# Reading an antibody interface on a DUF5344 family protein

The target is a DUF5344 family protein from Pseudoflavonifractor, possibly just one domain of it. The site is a helical surface that mixes polar and hydrophobic side chains. All structures and binding effects described here are computed, with none measured.

Target sequence: MEKINVNIAALEGKIEKLMALQTECSGIEVTANTLQGSGMSIQVIHAIDDEYAQLKETMLTLLSNSIAFFQNVKSSLVEADDNAANQLN

Starting antibody Fv: VH: EVQLVESGGGLVQPGKSLKLSCEASGFTFDDYSMHWVRQAPGRGLESVAYISDNGSNTKYADAVKGRFTVSRDNAKNLLFLQMNILKSEDTAMYYCARYSFALDYWGQGTMVTVSS VL: DIQMTQSPSSLPASLGDRVTINCQASQDFYGQLNWYQQKPGKAPKLLIYYAGYLADGVPSRFSGSGSGRDSSFTISSLESEDIGSYYCQQGQKLPFTFGPGTKLEIK

Computed backbone of the complex, before any changes:
Amino acid sequence: MEKINVNIAALEGKIEKLMALQTECSGIEVTANTLQGSGMSIQVIHAIDDEYAQLKETMLTLLSNSIAFFQNVKSSLVEADDNAANQLN
Amino acid sequence: EVQLVESGGGLVQPGKSLKLSCEASGFTFDDYSMHWVRQAPGRGLESVAYISDNGSNTKYADAVKGRFTVSRDNAKNLLFLQMNILKSEDTAMYYCARYSFALDYWGQGTMVTVSS
Amino acid sequence: DIQMTQSPSSLPASLGDRVTINCQASQDFYGQLNWYQQKPGKAPKLLIYYAGYLADGVPSRFSGSGSGRDSSFTISSLESEDIGSYYCQQGQKLPFTFGPGTKLEIK
């Protein structure tokens, strides 16, 4: 009996943690304030807000790619485990 | 087998309170976040409330913020929805649902009717 | 909140037809887009998660795809048991939100 005893439940747990992290990241507001005006200090604050919004988008994309990768790994492991079970007869 | 069973629905007058319960079985309840989702008669699905696996984080739809409170008792495998200051717009079937990669298991629902 | 739309709202179709339902989100869902079937008088049932993965026990005639803000759901050959309403749902940002639904009727 082949014993690729991969803990699919542990993989699912890690994927769920990545999805929870992505959801938490999505909920972070990146607008630092609502100050109005045209002074140089206000312009710098808006520029910093723009950079944080870009960082957030980059993090969400990286998390999405990681989650997709692990979902594909999970699907392959489920298929391999099903094949091993079917061959026990 | 995973089972979710809602209870506590009924007919209630506007301005009154009602507490819904959802009993979970067949899985490790404290490993999963839970959601309340409602459906007004003839209408679509609407998220109501979310609670994290250990109960430390909650989120609410805007329509129910300040009136509804979601809670859970992990020792007893129970999820609750305390509904205060009920309005006619709250009339709906209320479902509890387990979240894994999506809302993968749903209860049968409990009907709440808010009417004079 | 992420707003969701679906088209069409109602879809009469014949047995054996290929049926496609479209869903749009107001923001990128980053793959966290799910599809549910609700038959009359019953609770919703998960069909598709993470844009394109079939839930356990779901027939292979169902499929989904999507990226960015757009997702589509397809039944390759409609069967009589597929009557019901279909909902997309974003799982990216709490509170999760559903599309308004598509009612699928056999005619």

Binder residues carry HC (heavy chain) or LC (light chain), and unlabelled residues belong to the target. Numbering runs sequentially along each chain. Each trial modifies the working design, meaning the best so far, and is compared with it.

## Trial 1

Q: HC Y32 grazes E16, and LC G91 grazes T23. LC Y50 hydrogen-bonds to S64 and its backbone while resting on I67 and A68. What does HC Y32I + LC Y50E + LC G91E do?

A: The predicted effect is strongly negative, and no reliable pose emerges. Two new negative charges may suit this largely uncharged patch poorly, though no single substitution can be blamed.

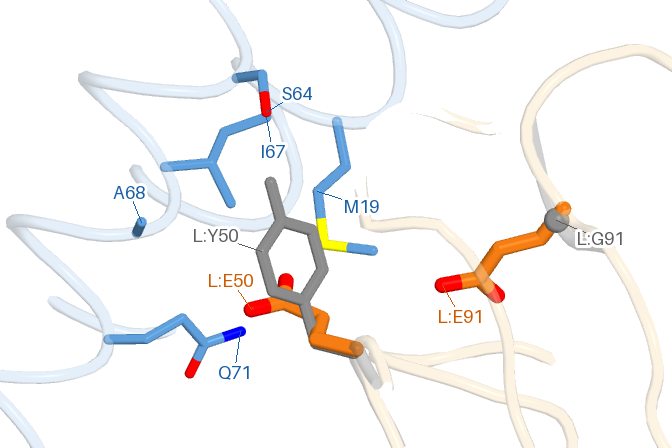
LC Y50E and LC G91E are laid onto the earlier pose near M19, S64 and I67, with old side chains gray, new ones orange and target residues blue. In every panel, a dashed line is a polar contact in that particular model; the text counts only contacts that most of the models share.

## Trial 2

Q: HC S100 hydrogen-bonds to E16. LC Y30 lies against L60 and T61, its backbone bonding to S64, and LC Y53 meets Q71 and bonds to N72. How does HC S100R + LC Y30N + LC Y53S fare?

A: It is expected to hurt, and its placement is uncertain. Arginine could in principle pair with E16, but losing two aromatic rings may outweigh any such gain.

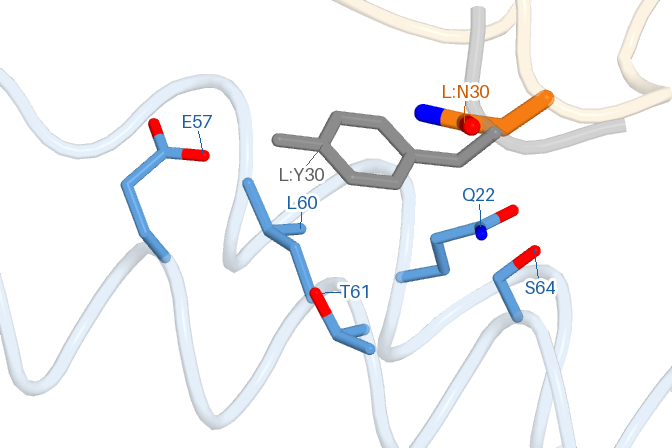
LC Y30N is shown with Q22, L60, T61 and S64.

## Trial 3

Q: LC Y50 bonds to S64 and LC Y53 to N72, while LC Q92 rests on Q22 and S26 and bonds to the latter. What follows from LC Y50W + LC Y53F + LC Q92R?

A: The predicted effect is large and negative, leaving the new contacts unresolved. Both tyrosine hydroxyls vanish as two positions grow bulkier, and either change could disturb the fit.

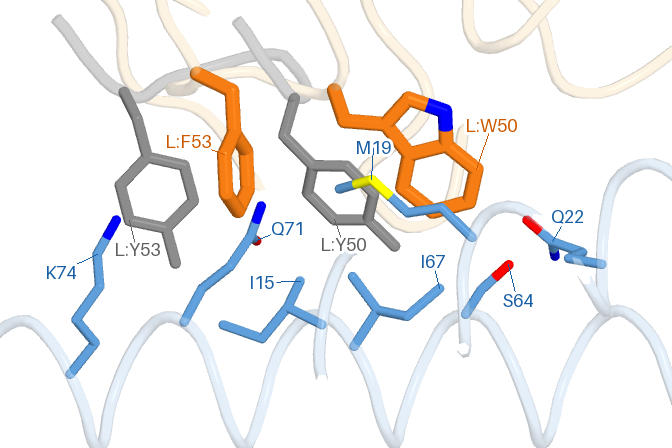
LC Y50W and LC Y53F appear with M19, S64, I67 and Q71.

## Trial 4

Q: LC Q32, in the first light-chain loop, hydrogen-bonds to Q22. What happens with LC Q32R?

A: This substitution is expected to hurt, and the model settles on no dependable arrangement. Arginine can also donate hydrogen bonds, so the difficulty may be fitting its longer side chain among the present neighbours.

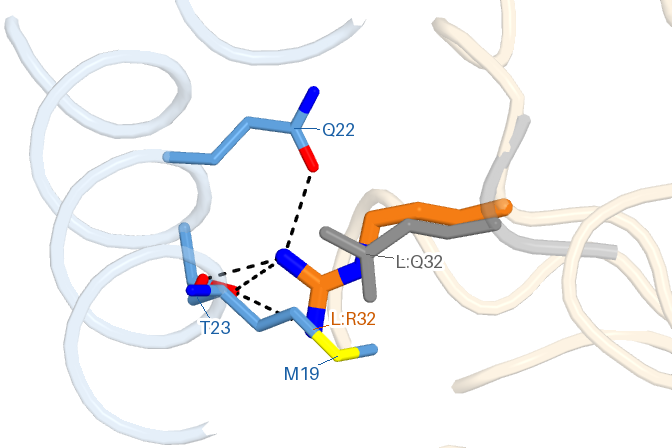
LC Q32R is drawn beside M19, Q22 and T23.

## Trial 5

Q: LC K93, in the third light-chain loop, leans on S26. What does LC K93L do?

A: The predicted effect is positive, and this becomes the working design. Leucine keeps the S26 contact. Nearby, LC Q32 gains a hydrogen bond to the M19 backbone, the LC G91 backbone bonds to T23, and LC F96 settles against T23, while HC S100 loses its bond to E16. Lysine had no salt bridge to give up, and a compact, uncharged replacement may let the loop sit better.

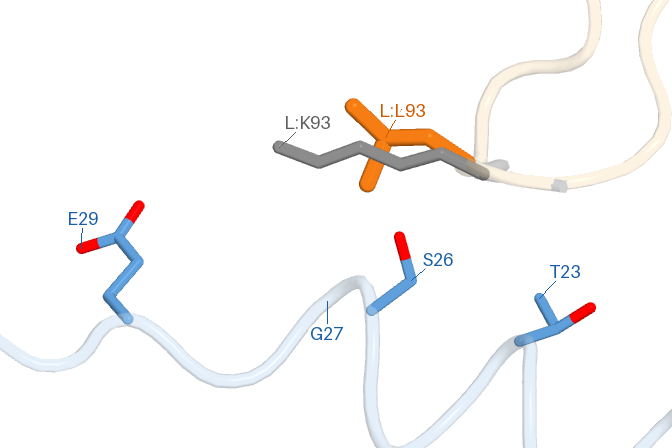
LC K93L is shown with T23, S26, G27 and E29.

## Trial 6

Q: LC Y50 now rests on M19 and I67 and still bonds to S64 and its backbone. How does LC Y50S fare?

A: It is expected to hurt greatly, with no trustworthy pose. Serine retains a hydroxyl but lacks the ring and the reach, on which this version of the interface apparently depends.

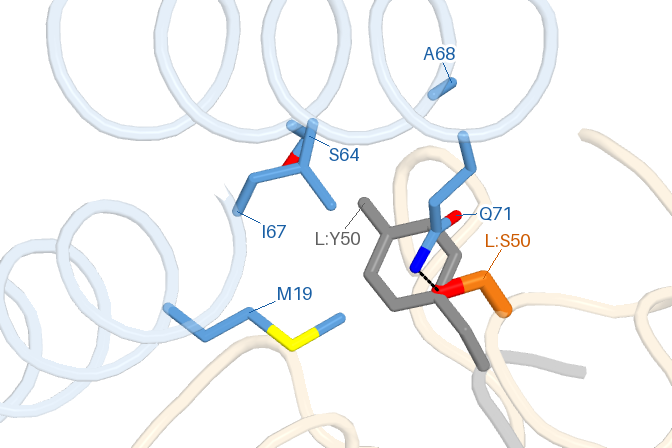
LC Y50S appears with M19, S64, I67 and A68.

## Trial 7

Q: HC F101, in the third heavy-chain loop, nestles among E12, I15, E16 and M19, and LC L94 touches T23. What comes of HC F101W + LC L94F?

A: A large negative effect is predicted, and the binding mode becomes unclear. Both replacements stay hydrophobic but are larger, suggesting that at least one spot has little spare room.

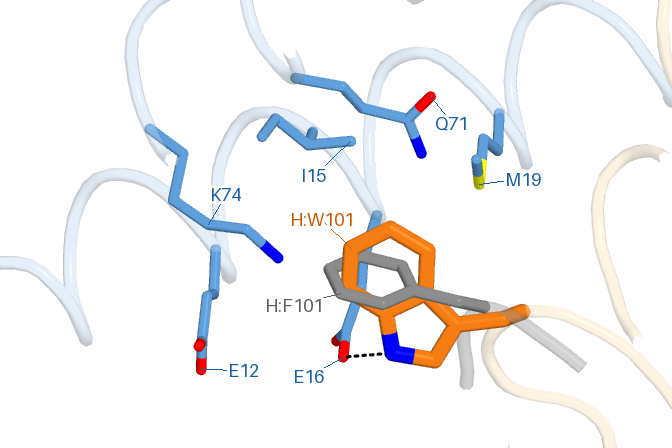
HC F101W is drawn with E12, I15, E16 and M19.

## Trial 8

Q: LC Y50 bonds to S64, LC L93 contacts S26 and LC L94 contacts T23. What does LC Y50F + LC L93F + LC L94P do?

A: The combination is expected to hurt badly and cannot be placed with confidence. The lost hydroxyl, the added bulk and proline's restriction of the loop backbone are all plausible causes.

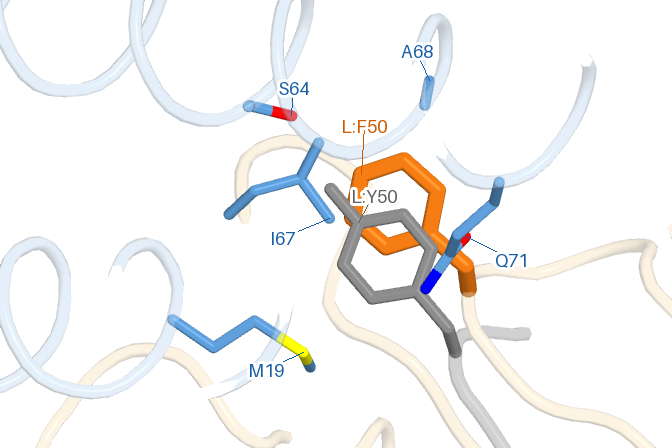
LC Y50F is shown beside M19, S64, I67 and A68.

## Trial 9

Q: LC Y53 lies on Q71 and bonds to N72, and the LC G91 backbone bonds to T23. What follows from LC Y53N + LC G91P?

A: The predicted effect is sharply negative, with no firm picture of the contacts. Asparagine may be too short to replace tyrosine, and proline may forbid a backbone shape that glycine allows.

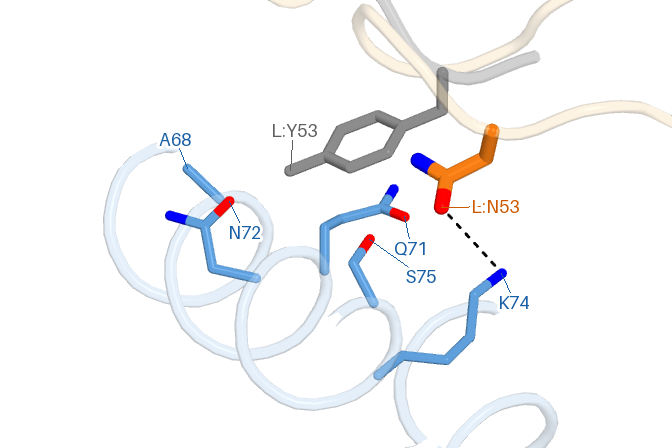
LC Y53N appears with A68, Q71 and N72.

## Trial 10

Q: LC Y30 covers L60, T61 and S64. LC Q32 bonds to Q22, T23 and the M19 backbone, and LC Y53 engages Q71 and N72. How does LC Y30P + LC Q32E + LC Y53S fare?

A: It is expected to hurt considerably, and no convincing complex forms in the model. Two rings disappear, and glutamate, unlike glutamine, cannot normally donate a hydrogen bond to a backbone carbonyl. Any of these losses could matter.

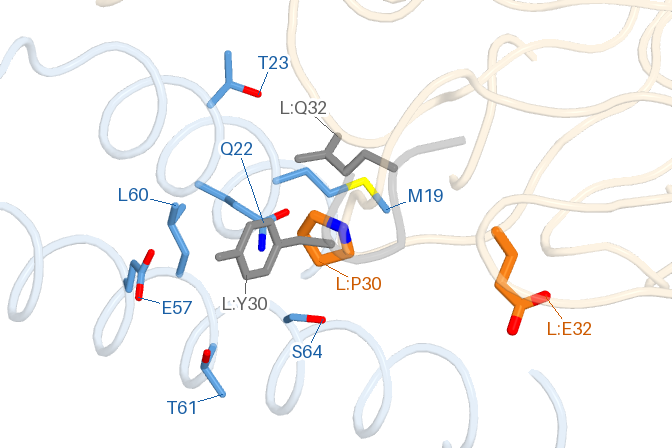
LC Y30P and LC Q32E are drawn with M19, Q22, T23, L60 and S64.

## Trial 11

Q: LC Y30 rests on L60, T61 and S64, LC G31 skims S64, and LC L93 meets S26. What happens with LC Y30F + LC G31E + LC L93W?

A: The predicted effect is strongly negative, and the pose is unreliable. Phenylalanine preserves the ring, so crowding by glutamate or tryptophan may be responsible, although the missing hydroxyl cannot be ruled out.

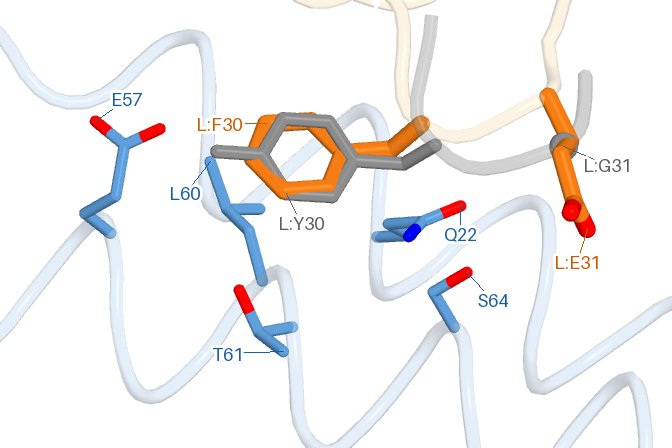
LC Y30F and LC G31E are shown with E57, L60, T61 and S64.

## Trial 12

Q: LC Y30 and LC Y50 both bond to S64, with the first also lying on L60 and T61 and the second on M19 and I67. What does LC Y30D + LC Y50F do?

A: The pair is expected to hurt a great deal and yields no credible docking. Aspartate offers a small, charged group where a ring covered L60, and phenylalanine cannot make tyrosine's side-chain hydrogen bonds. Either might explain the result.

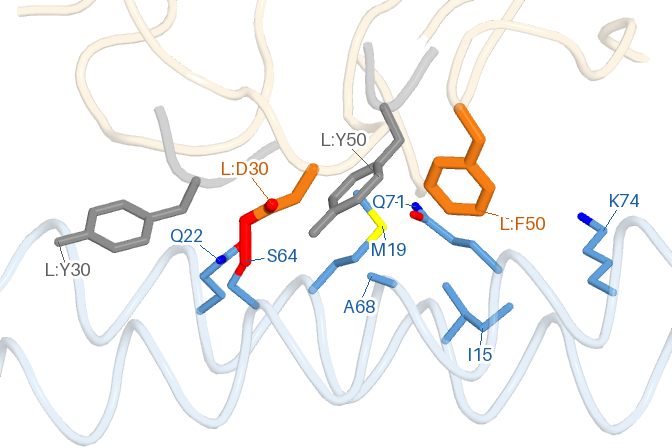
LC Y50F and LC Y30D appear with M19, Q22, S64 and A68.

## Trial 13

Q: HC S100 now only brushes E16, while LC Q92 sits against Q22 and S26 and bonds to S26. What comes of HC S100G + LC Q92L?

A: The predicted effect is positive, and both substitutions join the working design. Glycine still brushes E16. Leucine keeps the packing on Q22 and S26, and its backbone bonds to T23 and S26. LC Y30 leaves S64 and forms a backbone bond to Q22, while LC Y50 loses its bond to the S64 side chain. Leucine may seat the loop so that its backbone supplies the polar contacts, but glycine could share the credit.

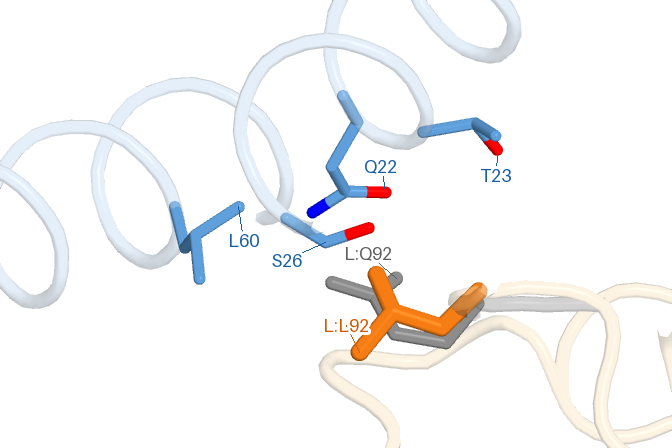
LC Q92L is drawn with Q22, T23, S26 and L60.

## Trial 14

Q: LC Y50 touches I67 and bonds to the S64 backbone, and LC L92 engages Q22, T23 and S26. How does LC Y50E + LC L92F fare?

A: It is expected to hurt severely, leaving the pose in doubt. Glutamate is a poor partner for a backbone carbonyl or for I67, and phenylalanine may be too broad for leucine's place.

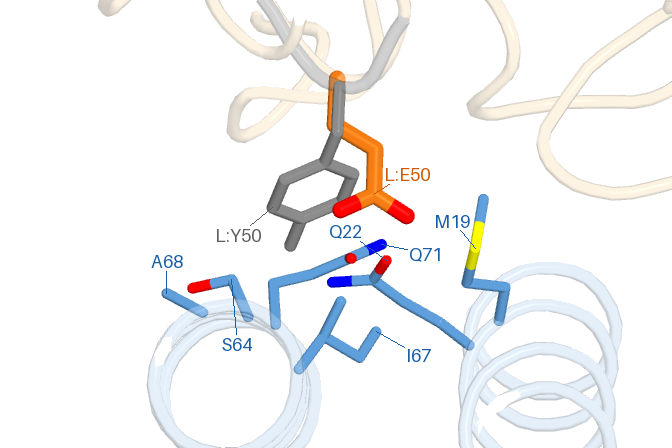
LC Y50E is laid onto the earlier pose beside M19, S64, I67 and A68.

## Trial 15

Q: HC S33 has no lasting target contact. LC Q32 rests on M19 and bonds to its backbone and to Q22, while LC Y50 contacts S64 and I67. What does HC S33E + LC Q32R + LC Y50S do?

A: The trio is expected to help and is carried forward. Arginine keeps glutamine's contacts and adds packing on Q22. Serine only skims M19 and Q71, glutamate makes no lasting contact, and the LC Y30 backbone returns from Q22 to S64.

LC Q32R and LC Y50S were each predicted to hurt alone in earlier designs. Perhaps removing the ring makes room for arginine, which in turn makes up for lost packing. HC S33E and the intervening substitutions could also contribute.

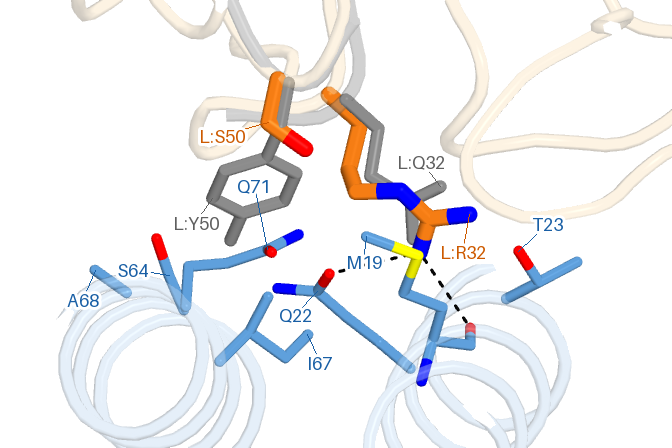
LC Q32R and LC Y50S are shown with M19, Q22, S64 and Q71.

## Trial 16

Q: LC G91 now has only a glancing contact with T23. What happens with LC G91L?

A: The predicted effect is negative, so the working design stands. The new residue's backbone bonds to T23, but HC F101 loses contact with E12, I15 and E16. The added side chain may shift the neighbouring heavy-chain loop, costing more than the bond gains.

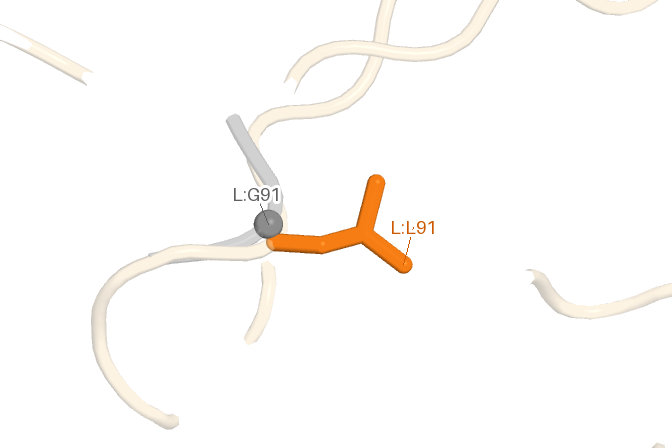
LC G91L is shown with no target residue near enough to be drawn.

## What this target wants from a binder

The best design is the one from trial 15, carrying HC S33E + HC S100G + LC Q32R + LC Y50S + LC Q92L + LC K93L. Its predicted improvement over the start is large, and its modelled interface is moderately confident.

Final sequence: VH: EVQLVESGGGLVQPGKSLKLSCEASGFTFDDYEMHWVRQAPGRGLESVAYISDNGSNTKYADAVKGRFTVSRDNAKNLLFLQMNILKSEDTAMYYCARYGFALDYWGQGTMVTVSS VL: DIQMTQSPSSLPASLGDRVTINCQASQDFYGRLNWYQQKPGKAPKLLIYSAGYLADGVPSRFSGSGSGRDSSFTISSLESEDIGSYYCQQGLLLPFTFGPGTKLEIK

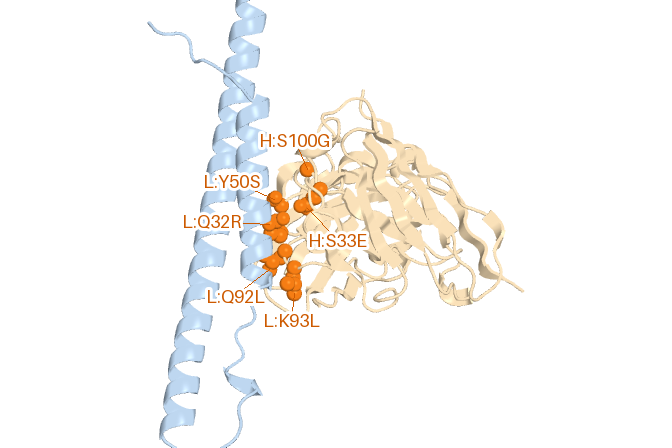
The final complex shows the target in pale blue, the binder in pale orange and the side chains changed from the start as orange spheres.

The predictions favor aromatic side chains spread across the site: HC F101 against E12, I15, E16 and M19, LC Y30 on L60 and T61, and LC Y53 at Q71 and N72. These were only replaced alongside other substitutions, so their individual importance is inferred.

Around Q22, T23 and S26, the favored surface is medium-sized and hydrophobic. LC L92, LC L93 and LC L94 pack there with support from LC F96, and the loop backbone supplies hydrogen bonds. LC position 32 appears to need a hydrogen-bond donor for M19 and Q22, either glutamine with LC Y50 or arginine with LC S50 in the final setting.

The predictions argue against replacing LC G91, and against combinations that put larger rings at HC 101 or LC 92 to 94, or acidic residues or proline in the contacting light-chain loops. They also favor judging neighbours together, since a substitution expected to hurt alone can belong to a combination expected to help.